# Minibinder replacements against a DUF6915 domain-containing protein

The target was a DUF6915 domain-containing protein.

Target sequence: MSNSFYHAQSSARKWGGEPEDYIAIHEWIDASKAHFGDARHRALRHHTEGCWEAERVFGLTITVKKKNGMGELRVPVREIAEQHVFEDLGYIPSLADWLENMTLKTWMGGKVKKFMGREDVLNTVKKEAK

Starting binder: GKLSEKELIKELIKAFIQGAQGNEEYIKIFRNLLRQYDADLFDLFVELFVIVRDNGIKASPEFLVKIANIFIDVAAEKNQ

All structures and outcomes described here were predicted by computation, and none was measured.

## Design 1: V50Y

V50Y came out behind the starting binder in the prediction. In binder helix 3, V50 had rested against target M102 and L104. The variant could not be placed reliably, so crowding by the larger, more polar tyrosine was only a possible cause.

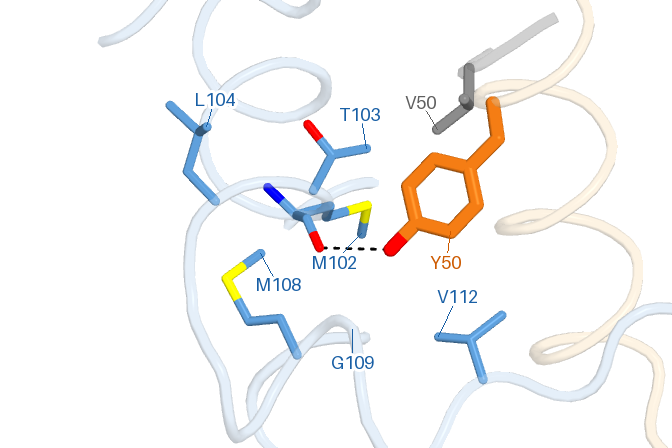
V50Y near target M102 and L104, with the old side chain in gray, the new one in orange and target residues in blue. Throughout, dashed lines are the polar contacts of just the one model drawn; only those that persist from model to model count as bonds in the text.

## Design 2: A75L

A75L underperformed the starting binder in silico. The methyl group of A75, in binder helix 4, had met target H35 and F36. No dependable complex emerged with leucine, which may have needed more room than those rings allowed.

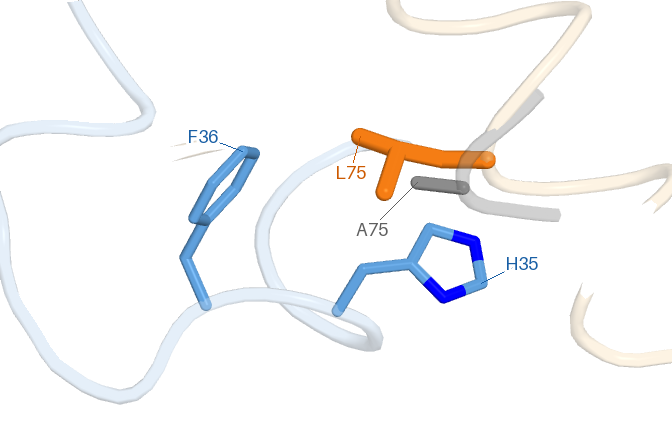
A75L beside target H35 and F36.

## Design 3: L44I

Predicted affinity decreased with L44I. Binder L44, in helix 3, had only grazed target V112, yet the variant had no convincing placement. So slight a contact did not explain the loss.

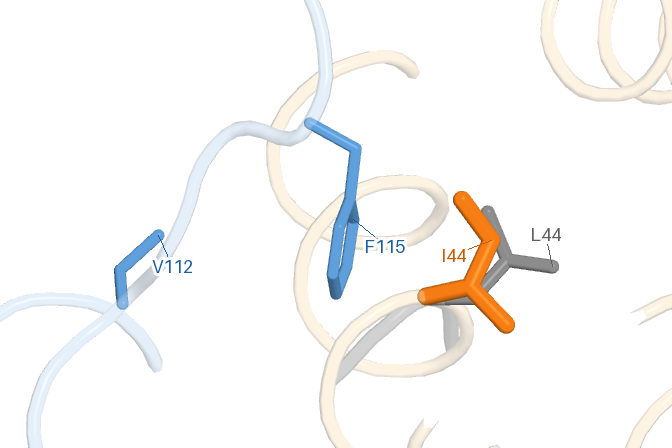
Binder replacement L44I near target V112 and F115.

## Design 4: V65T

V65T was inferior to the starting binder by the score. Binder V65, in helix 4, had lain against target E49 and E53. Threonine preserved the branched shape but exchanged a methyl for a hydroxyl, and the binding mode became uncertain.

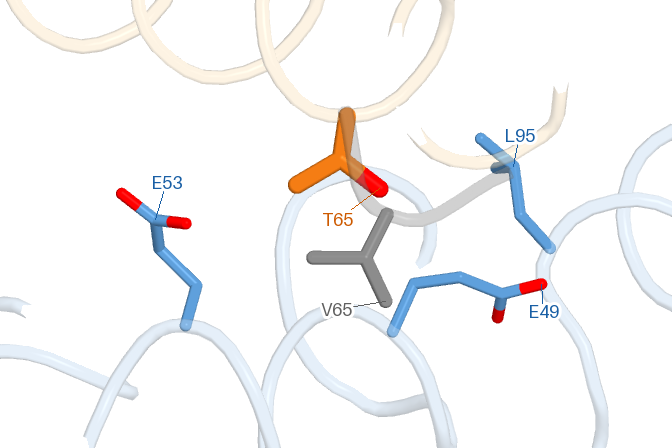
V65T with target E49, E53 and L95.

## Design 5: F45Y

F45Y fell behind the starting binder in the prediction. In binder helix 3, F45 had occupied a hydrophobic patch formed by target A43, L44 and M102. The added hydroxyl may have been hard to accommodate in these surroundings, but there was no trustworthy structure to confirm it.

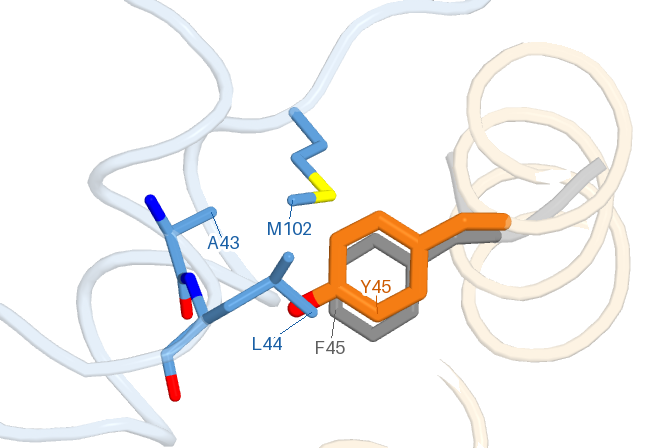
F45Y laid onto the earlier design's pose, with target A43, L44 and M102.

## Design 6: V65H

With V65H, predicted affinity decreased. The modelled complex was too uncertain to show what replaced valine's contacts with target E49 and E53. Together with V65T, this suggested a preference for a nonpolar side chain despite the acidic neighbours.

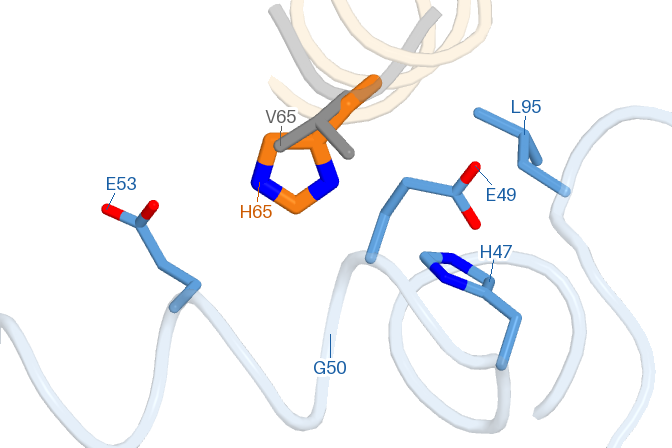
V65H among target H47, E49, E53 and L95.

## Design 7: R53P

R53P underperformed in silico. Binder R53 had hydrogen-bonded to the backbone of target L99, E100 and M102. Proline could not donate those bonds and probably disturbed helix 3 as well, although the variant's position remained unresolved.

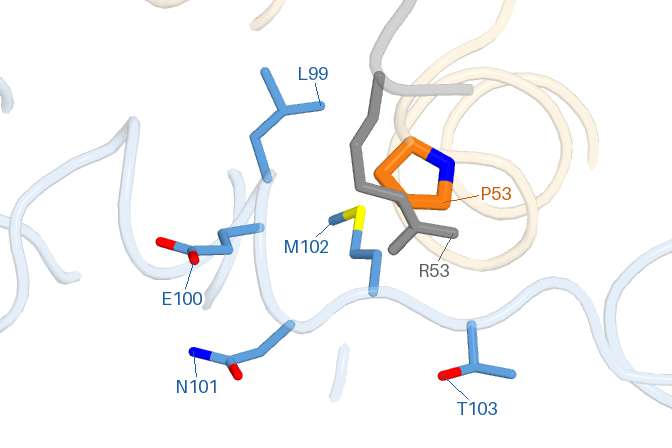
R53P superimposed on the earlier design's pose, beside target L99 through T103.

## Design 8: F45I

By the score, F45I was inferior to the starting binder, and it yielded no reliable complex. Isoleucine was still hydrophobic, but perhaps too short to span target A43, L44 and M102 as the ring had.

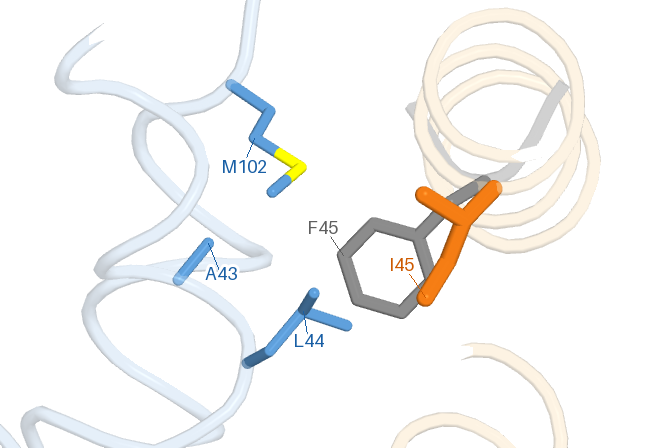
F45I overlaid on the earlier design's pose, near target A43, L44 and M102.

## Design 9: D40E

D40E came out behind in the prediction, so the starting binder remained the working design. D40, in a binder loop, had touched target K111. Glutamate kept the charge and added one methylene, but its placement was doubtful and the contacts gave no clear explanation.

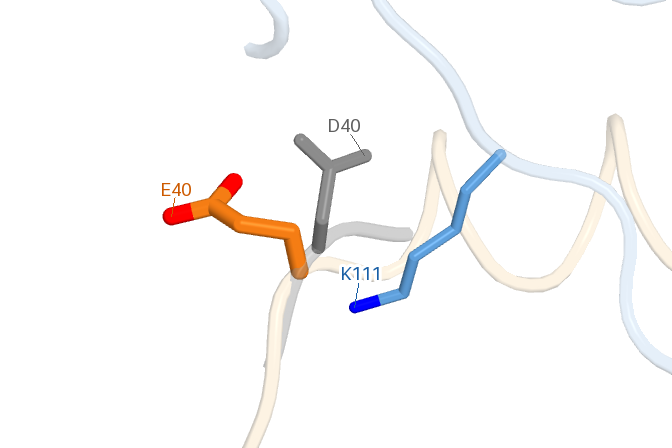
D40E beside target K111.

## Design 10: F42M

F42M outperformed the starting binder in silico and became the working design. In binder helix 3, F42 had contacted target F36, R40, H41 and L44, of which methionine kept F36 and R40. Binder I9, D40 and V50 also lost their respective contacts with target M116, K111 and M102. These losses did not explain the gain, though a flexible chain may have fitted more easily than a rigid ring.

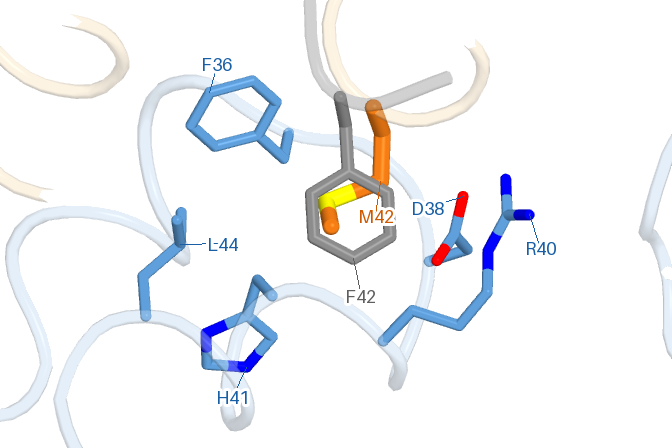
F42M with target F36, R40, H41 and L44.

## Design 11: K10S

K10S left predicted affinity about unchanged and was not kept. In binder helix 1, K10 had leaned on target D120, whereas serine only brushed target D120 and T124. Binder K6 lost its salt bridge to target D120, and binder N79 its hydrogen bond to target H35, while binder V50 regained target M102. Lysine therefore seemed dispensable at position 10.

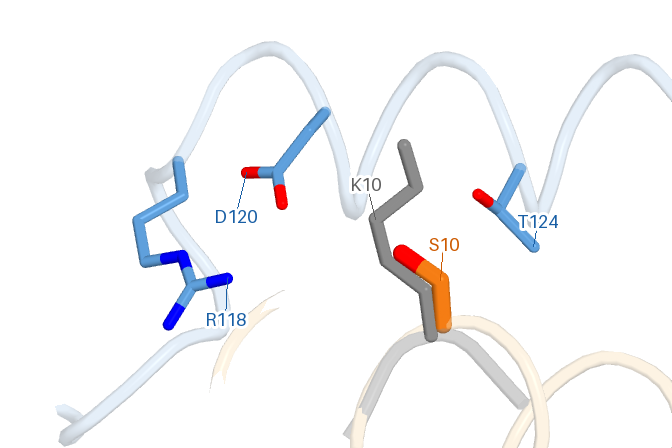
K10S near target R118, D120 and T124.

## Design 12: F49M

Predicted affinity increased greatly with F49M, making F42M/F49M the working design. In binder helix 3, F49 had touched target L95, L99 and M102, and methionine retained the latter two. Binder E5 gained a salt bridge to target K113, while binder K10 and V50 picked up target M116 and M102, respectively.

In exchange, binder Q21 lost a hydrogen bond to the backbone of target E128, and binder V46 and R53 lost their respective packing against target M102 and L99. Methionine plausibly supplied the hydrophobic surface this patch needed while letting the helix settle differently.

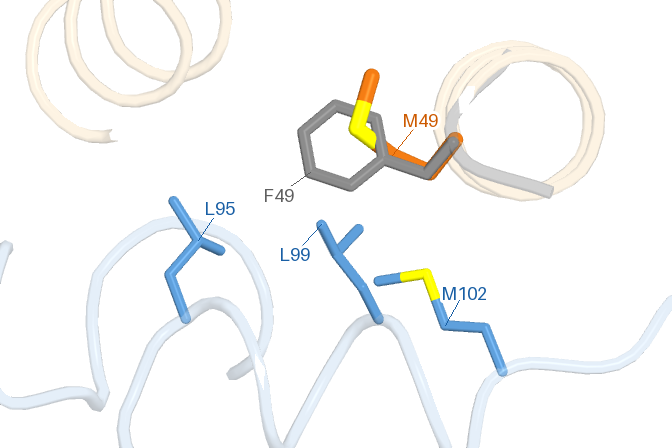
F49M against target L95, L99 and M102.

## Design 13: A68F

A68F came out far behind the working design in the prediction and was dropped. Binder A68, in helix 4, had sat directly against target L44. No credible arrangement was found with phenylalanine, whose ring probably exceeded the space available.

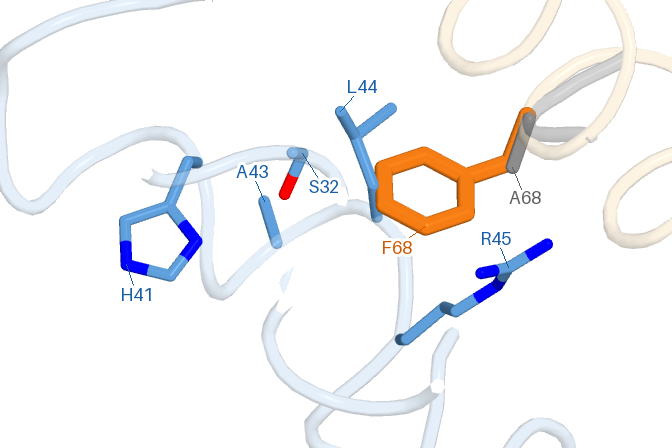
A68F laid onto the earlier design's pose, near target S32, L44 and R45.

## Design 14: V50R

V50R was far inferior by the score and was not retained. Binder V50 had contacted target M102, T103 and L104, but arginine kept only T103. Binder E47 parted from target L104, binder R53 lost its hydrogen bond to the target M102 backbone, and binder V46 shifted from target W107 to M102. As with V50Y, a larger, more polar side chain appeared ill suited to this mostly hydrophobic stretch.

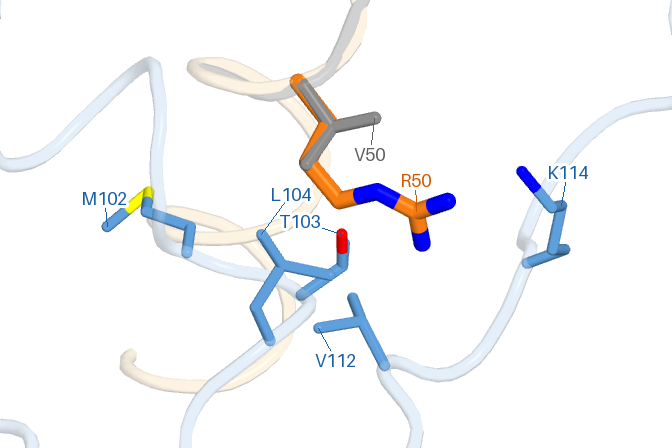
V50R beside target M102, T103 and L104.

## Design 15: F45Y

F45Y came out ahead of the working design in the prediction and was carried forward. Binder F45 had touched target L44 and M102, whereas tyrosine kept only L44, and binder P61 lost contact with target E49. No new hydrogen bond accounted for the gain.

The same replacement had underperformed in the starting binder. One or both of the new methionines, each about a helical turn away, may have made room for the hydroxyl, but no design separated their roles.

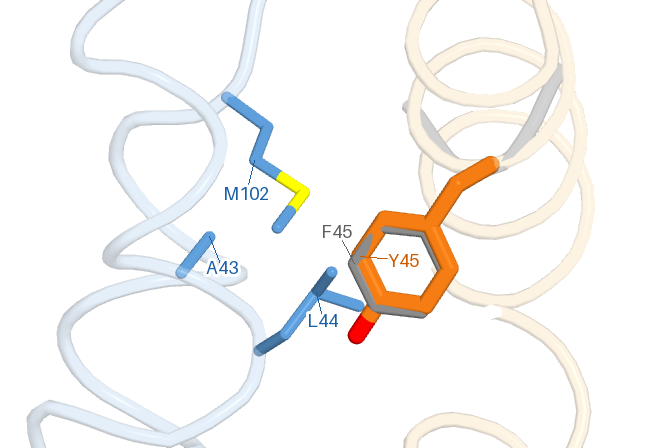
F45Y with target A43, L44 and M102.

## Design 16: V46W

V46W was roughly level with the working design by the score and was not adopted. In binder helix 3, V46 had touched target W107. Tryptophan instead reached target R40, A43 and M102 and hydrogen-bonded to the target T103 backbone. Binder P61 regained target E49, while binder N79 lost its packing against target H35. The wider reach brought no clear predicted benefit.

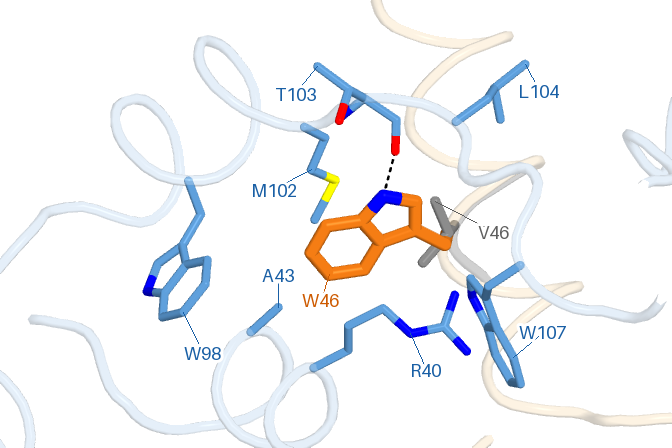
V46W among target R40, A43, M102, T103 and W107.

## F42M/F45Y/F49M and the target's preferences

The best design overall carried F42M/F45Y/F49M. It far outperformed the starting binder in silico, and its interface was predicted with confidence.

Final sequence: GKLSEKELIKELIKAFIQGAQGNEEYIKIFRNLLRQYDADLMDLYVELMVIVRDNGIKASPEFLVKIANIFIDVAAEKNQ

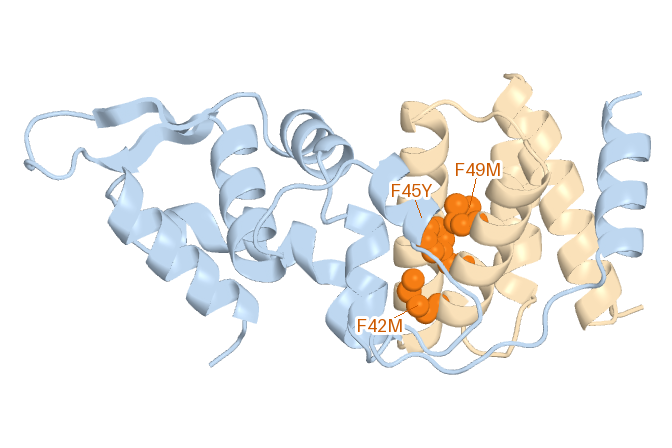
The whole final complex, with the target in pale blue, the binder in pale orange and the F42M/F45Y/F49M side chains as orange spheres.

Binder helices 3 and 4 carried much of the modelled interface. On helix 3, the predictions favored methionine over phenylalanine at position 42, facing target F36, R40 and H41, and especially at 49, facing target L99 and M102. They favored an aromatic ring at 45 against target L44, with tyrosine ahead only in the design that had both methionines. Compact valine suited position 50, and arginine at 53 supplied hydrogen bonds to the target backbone. Position 46 accepted valine or tryptophan.

On helix 4, the predictions favored small nonpolar side chains: valine at 65, alanine at 68 against target L44, and alanine at 75 against target H35 and F36. Helix 1 added contacts with target M116, D120, T124 and E128, though its position 10 tolerated serine.

The predictions argued against bulk at binder positions 50, 68 and 75, polar residues at 65, isoleucine at 45, proline at 53, and even the conservative D40E and L44I. Most of these were tried only in the starting binder, and F45Y showed that a preference could reverse when its neighbours changed. Overall, the predictions appeared to favor well-fitting hydrophobic side chains over simply adding contacts.